User: The target is a thiol-disulfide isomerase/thioredoxin from Hymenobacter: MPVTKATDADFQQLLQDNEKVVVKYYADWCGNCRLFSPKFKRLAEAHEGIAFLDVNAETSPEARKLASVTNLPFFAVFRNGELVETVAASKEEAVASLISRLN

The starting design is a nanobody: EVQLVESGGGVVQPGGSLRLSCAASGFTLSYHEMAWYRQAAGIERELIASIYIFHDTKYVDSVKGRFTISRDNSENTMYLQMNSLRAEDTGLYYCARFNSVTNEYSYWGQGTLVTVSS

Folding the sequences together gives this model.
Amino acid sequence: MPVTKATDADFQQLLQDNEKVVVKYYADWCGNCRLFSPKFKRLAEAHEGIAFLDVNAETSPEARKLASVTNLPFFAVFRNGELVETVAASKEEAVASLISRLN
Amino acid sequence: EVQLVESGGGVVQPGGSLRLSCAASGFTLSYHEMAWYRQAAGIERELIASIYIFHDTKYVDSVKGRFTISRDNSENTMYLQMNSLRAEDTGLYYCARFNSVTNEYSYWGQGTLVTVSS
Repeated sequence: MPVTKATDADFQQLLQDNEKVVVKYYADWCGNCRLFSPKFKRLAEAHEGIAFLDVNAETSPEARKLASVTNLPFFAVFRNGELVETVAASKEEAVASLISRLN
Repeated sequence: EVQLVESGGGVVQPGGSLRLSCAASGFTLSYHEMAWYRQAAGIERELIASIYIFHDTKYVDSVKGRFTISRDNSENTMYLQMNSLRAEDTGLYYCARFNSVTNEYSYWGQGTLVTVSS
């Protein structure tokens, strides 16, 4: 599935509309976030039935607060609108392990 | 190169106050999760306070209400305000920067010594 840009305007609705959601939090100044973008796209392509969201943590503070973002890049998985687990990592294998928590 | 330099330690009586500083160079402090750790003699380093990139803070119970972590982005410096100091607060205080590659704190200063004694 394609990675969807989400903001505070639609973040809650996207959590409601999708049983399984993975979120990458980023900021424009975050180089490791940019480096992760193609990896996040590959993960999205490999996981049908999971919504993959990109959220700018600076411009969407309410979406950021739902996951208690500590550092960037930051990843959160939600099931049925509720936070399941997070990781503050820039390695693809750590994010893949996080995604497996939705199984 | 990433450097962290702690300062402001010293000898203080119980009930007193100190302010520790952590000057950062080689990176922008506000883009990283930062923390203060302390190490008493014979004990492992202990996380005591964290400040996250969007300003939220977290403290261990033993320092809540007495210690305040903060930062000044214009000076690229993190602080620890320590009030109501107790003998058990004696130790070497380190500032640390989170490393998202290893998912742990991996950049450290040399430490600044705090001694609380009568």

How does it sit on the target?

Advisor: Every structure and outcome here is a prediction, with no binding measurement behind it. Numbering runs sequentially along each chain, without an antibody scheme.

In the binder's CDR2, Y52 rests against target T70, while I53 forms a backbone-to-backbone hydrogen bond with T70 and touches target N71 and L72. Binder F54 lies among target A57, E58, R64 and V69. In CDR1, Y31 leans on target W29, and E33 meets target N71 with a hydrogen bond involving backbone. In CDR3, F98 covers target N71 and A88, and S100 pairs its backbone with that of target S90.

User: What does Y31R do in CDR1?

Advisor: Y31R ranks far higher than the start and becomes the running best. Arginine lies against target W29, as tyrosine does, and binder S100 gains a further hydrogen bond to target S90. A positive side chain beside a tryptophan ring can make a cation-pi interaction, which may be why arginine suits this spot.

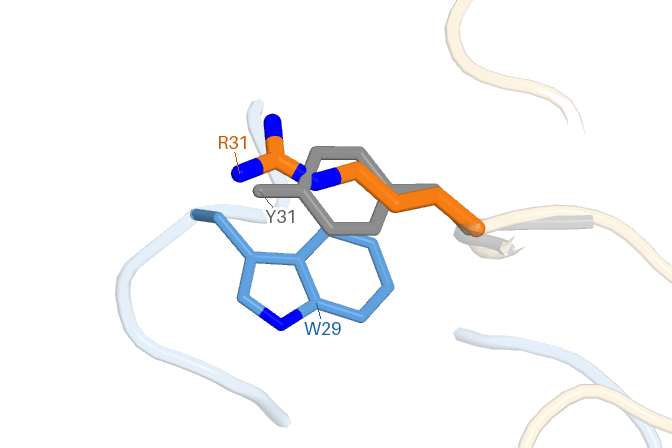
Binder substitution Y31R beside target W29, with the old side chain in gray, the new one in orange and the target in blue. These views use one predicted model apiece and draw its polar contacts as dashes; the discussion ignores those that don't recur across predictions.

User: How does F98E fare in CDR3?

Advisor: F98E ranks far lower than the running best, so F98 stays. Glutamate hydrogen-bonds to target N71 but gives up the ring's packing against N71 and A88. Binder E33 also loses its hold on target N71, and binder S100 comes away from target A89. A polar bond seems a poor trade for a broad nonpolar face here.

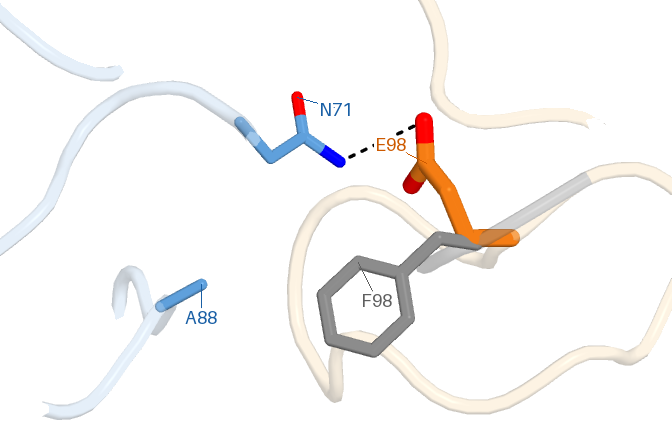
Binder substitution F98E with target N71 and A88.

User: And H55G, in CDR2?

Advisor: With H55G the design ranks higher, making Y31R/H55G the running best. Neither histidine nor glycine has a lasting contact with the target, so contacts do not explain the gain. Glycine allows backbone angles that other residues strain to reach, and might help the loop settle beside binder F54.

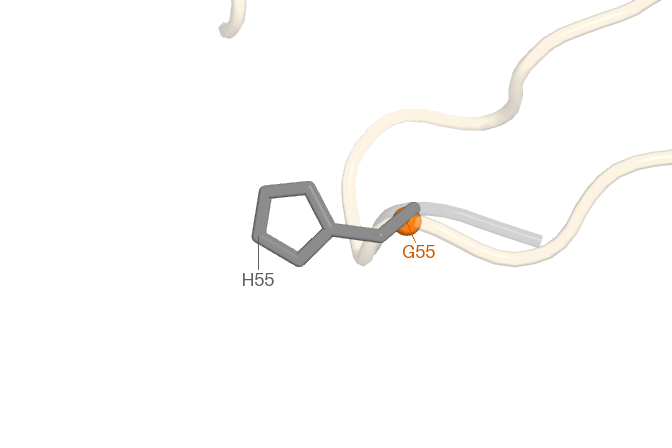
Binder substitution H55G, with no target residue near enough to draw.

User: What happens next door with F54V?

Advisor: F54V ranks far lower. Phenylalanine spans target A57, E58, R64 and V69, whereas the valine variant cannot be placed reliably on the target. That leaves no new contacts to read, but a short, branched side chain probably cannot reach across this patch.

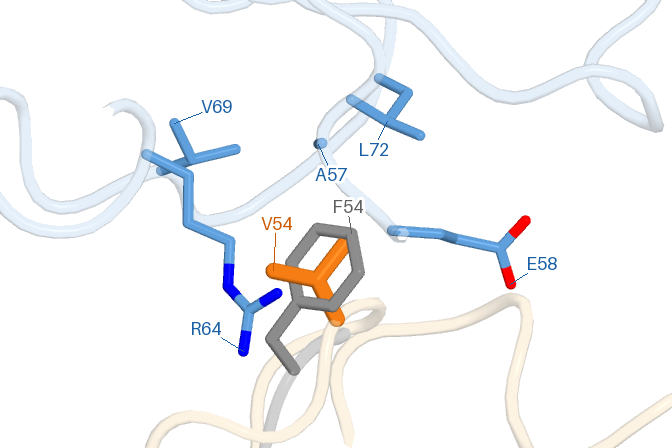
Binder substitution F54V with target A57, E58, R64, V69 and L72.

User: What about F54W?

Advisor: This step also ranks far lower than the running best. Tryptophan keeps target A57, R64 and V69 and reaches L72, but loses E58. Meanwhile binder I53 parts from target L72, and binder E33 loses its hydrogen bond to target N71. The larger ring appears to fit only at its neighbors' expense.

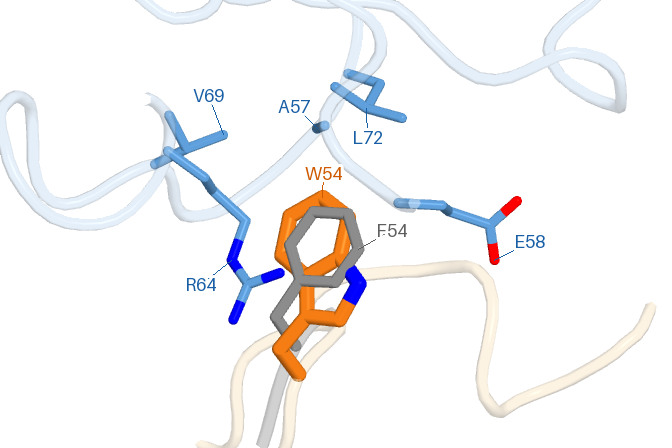
Binder substitution F54W with target A57, E58, R64, V69 and L72.

User: Where does Y52F land?

Advisor: Y52F ranks about level with the running best and is not carried forward. Either ring rests on target T70, which suggests that the tyrosine hydroxyl contributes little. Over in CDR3, contact with target A89 passes from binder S100 to binder N103.

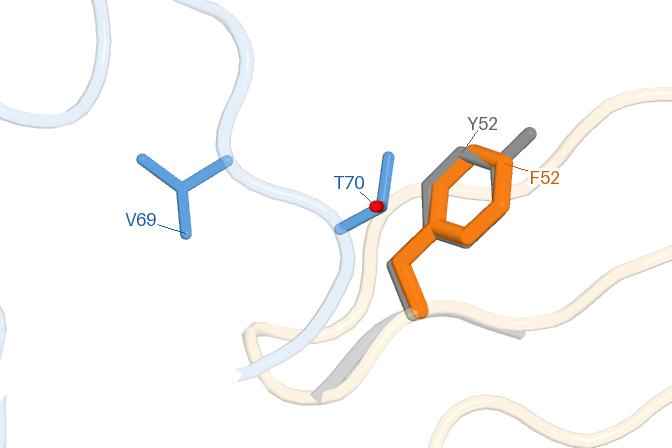
Binder substitution Y52F beside target V69 and T70.

User: What comes of V101E in CDR3?

Advisor: The ranking is essentially unchanged, and V101 stays. Valine only grazes target S90 and K91, and glutamate brushes those along with target N32. Although the lysine offers an opposite charge, no salt bridge appears. The position is probably too peripheral for this substitution to matter, even with binder S100 gaining a backbone hydrogen bond to target S90.

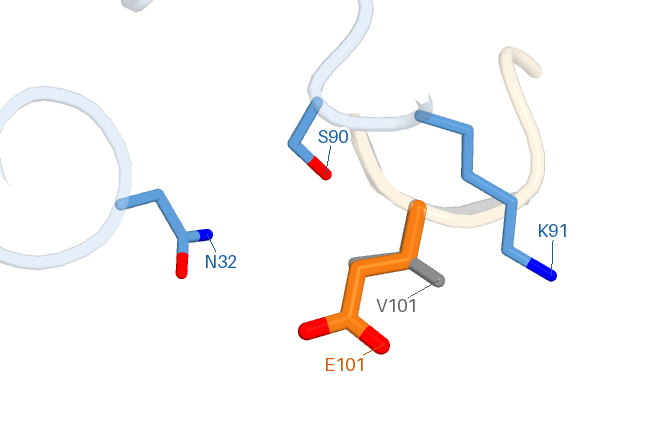
Binder substitution V101E with target N32, S90 and K91.

User: How does Y52H compare?

Advisor: Y52H ranks far lower than the running best. Histidine still touches target T70, so the contacts alone do not account for the drop. Since phenylalanine and tyrosine serve about equally, the position may need a six-membered, largely nonpolar ring, with histidine too small or too polar to stand in.

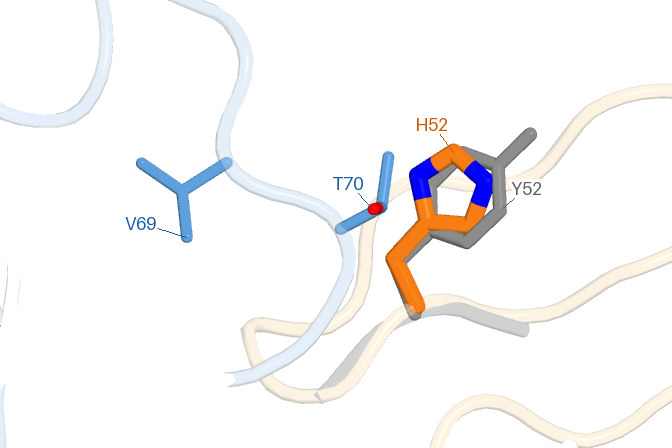
Binder substitution Y52H beside target V69 and T70.

User: And F54Y?

Advisor: F54Y ranks about the same, so the running best keeps phenylalanine. Tyrosine preserves the contacts with target A57, E58, R64 and V69, though binder I53 loses a contact it has in the running best with target W29. The shared ring shape is likely what this patch accepts, with room for a hydroxyl but no evident reward for it.

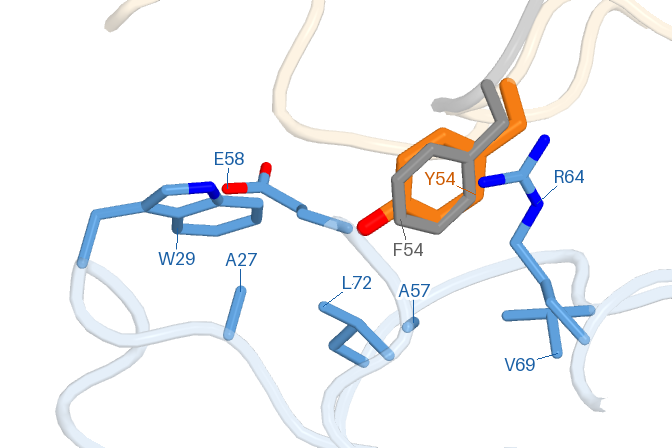
Binder substitution F54Y with target residues including W29, A57, E58, R64 and V69.

User: What does F54D do?

Advisor: It ranks far lower. The ring's contacts with target A57, E58, R64 and V69 give way to a complex with no dependable arrangement. Aspartate could in principle pair with target R64, but it is short, offers little nonpolar surface and would also be near the negative E58. Any of these could count against it.

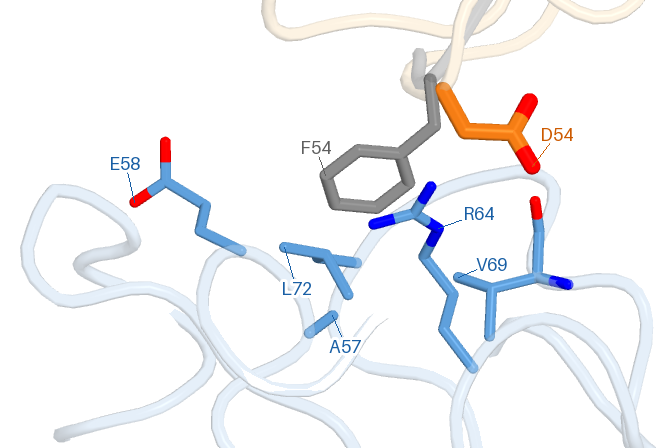
Binder substitution F54D, laid onto the earlier design's pose, with target A57, E58, R64, V69 and L72.

User: Back in CDR3, how does F98H do?

Advisor: F98H ranks lower than the running best. Like glutamate, histidine hydrogen-bonds to target N71 in place of phenylalanine's packing against N71 and A88. Binder N103 picks up target A88, but binder E33 loses its hydrogen bond to target N71, and binder S100 loses target A89 and a hydrogen bond to S90. The drop is milder than with glutamate, perhaps because histidine keeps a flat ring and carries no negative charge.

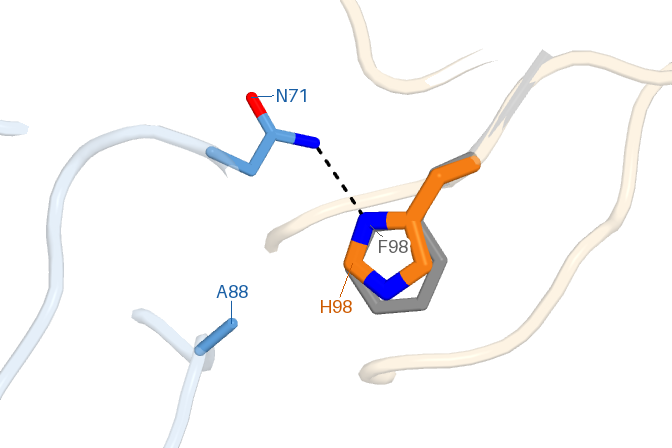
Binder substitution F98H with target N71 and A88.

User: What is the effect of I53L in CDR2?

Advisor: The design ranks far lower with I53L. Leucine retains isoleucine's contacts with target W29, N71 and L72 and the backbone bond to T70, and even adds packing against T70. The losses are elsewhere: binder E33 and F98 no longer press against target N71, and binder F54 slips off target E58. Moving the side chain's branch outward by one carbon seems enough to disturb the surrounding fit.

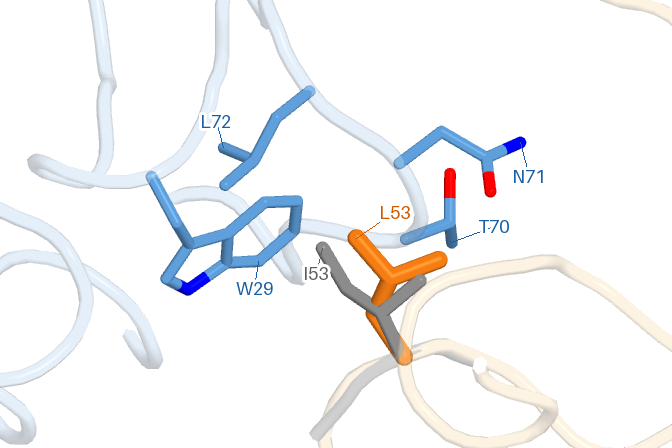
Binder substitution I53L with target W29, T70, N71 and L72.

User: How about F54L?

Advisor: F54L ranks far lower than the running best. Leucine holds target A57 and R64 and adds L72, but misses E58 and V69, and the nanobody shifts on the target. Binder D56 gains a salt bridge to target R64, while binder E33 lets go of target N71 and binder I53 of target L72. Hydrophobicity alone apparently cannot replace the flat ring.

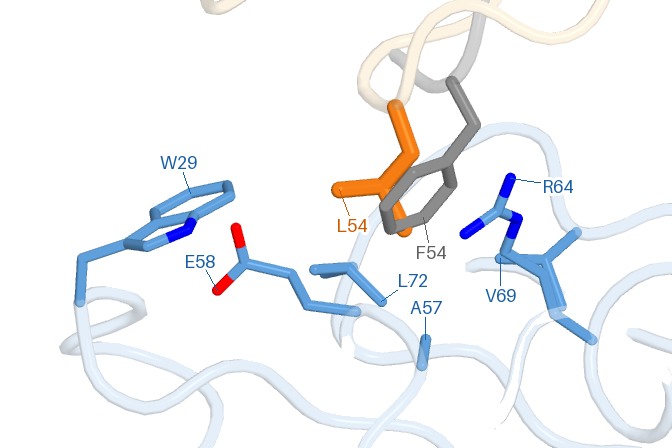
Binder substitution F54L with target W29, A57, E58, R64, V69 and L72.

User: What happens with E33K in CDR1?

Advisor: That step ranks far lower, and E33 stays. Glutamate sits against target N71 and hydrogen-bonds with it, while the lysine variant has no trustworthy placement. The reversed charge or the longer side chain may be responsible, and this substitution cannot separate the two.

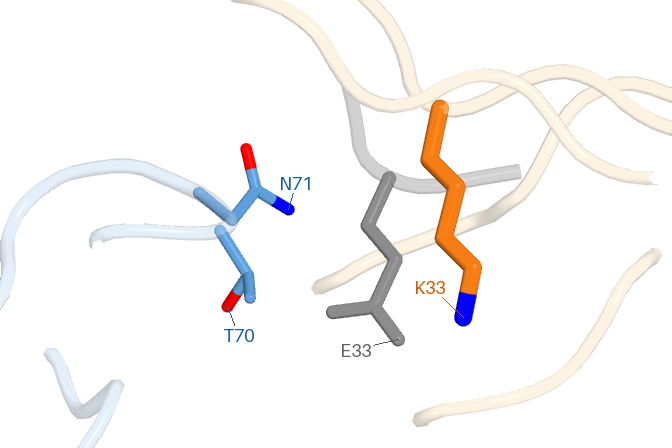
Binder substitution E33K beside target T70 and N71.

User: Where does N103Q in CDR3 land?

Advisor: N103Q ranks higher, and the running best becomes Y31R/H55G/N103Q. Asparagine only skims target A88, whereas glutamine settles against target A89. The extra methylene plausibly gives the same amide chemistry enough reach to meet the surface.

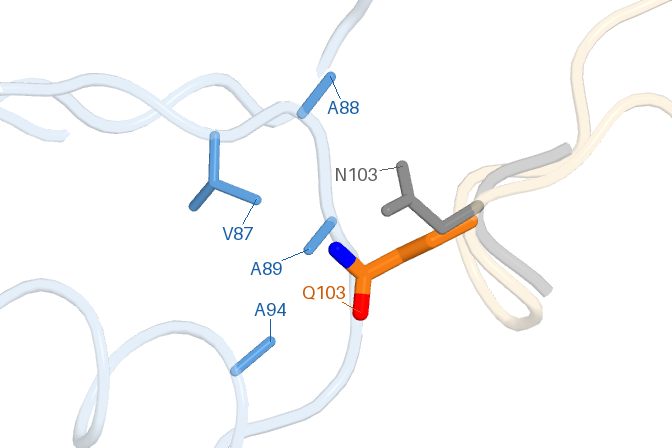
Binder substitution N103Q with target V87, A88, A89 and A94.

User: And S100D, in the same loop?

Advisor: S100D ranks far lower and is not kept. Serine nestles against target A89 and hydrogen-bonds to S90, including backbone to backbone, but aspartate keeps no stable contact. Binder E33 also loses target T70 and N71, although binder F54 gains target L72. A larger, charged side chain probably prevents the close approach that backbone pairing needs.

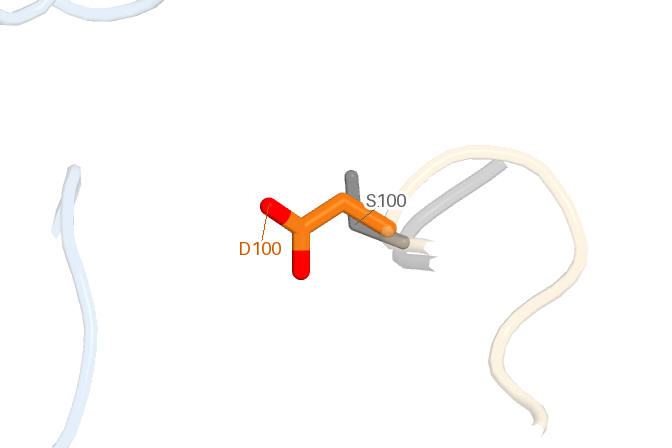
Binder substitution S100D, with the old binder laid onto the new pose and no target residue near enough to draw.

User: Which design ranks highest overall?

Advisor: Y31R/H55G/N103Q, which ranks far higher than the start and has a confidently predicted interface. Its sequence is: EVQLVESGGGVVQPGGSLRLSCAASGFTLSRHEMAWYRQAAGIERELIASIYIFGDTKYVDSVKGRFTISRDNSENTMYLQMNSLRAEDTGLYYCARFNSVTQEYSYWGQGTLVTVSS

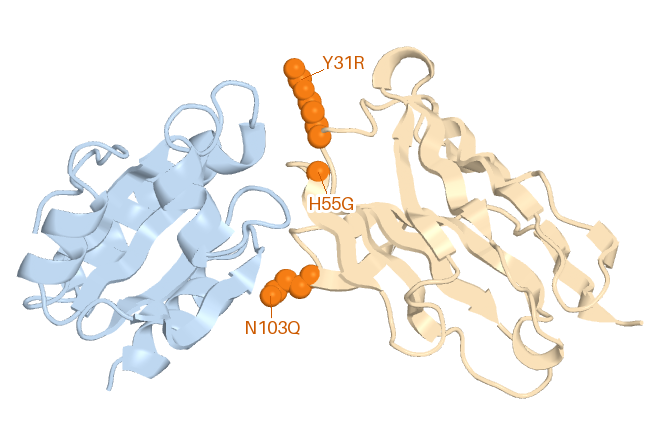
The whole final complex, with the target in pale blue, the binder in pale orange and the side chains that differ from the start as orange spheres.

User: What does this target want from a binder?

Advisor: The predictions favor a close fit around the target loop from V69 to L72, with CDR2 at its center. On the binder, that means tyrosine or phenylalanine at 52, isoleucine at 53 with its backbone paired to target T70, and phenylalanine or tyrosine at 54 across target A57, E58, R64 and V69. Binder E33 and F98 both meet target N71, and many lower-ranking variants disturb those contacts.

Around this core, the predictions favor binder R31 against target W29, glycine at binder position 55, a small S100 bonded to target S90, and Q103 reaching target A89. They disfavor histidine at binder position 52, leucine at 53, and aliphatic, acidic or oversized side chains at 54, along with lysine at 33, polar replacements at 98 and aspartate at 100. In these models, a new hydrogen bond or salt bridge does not make up for lost aromatic packing.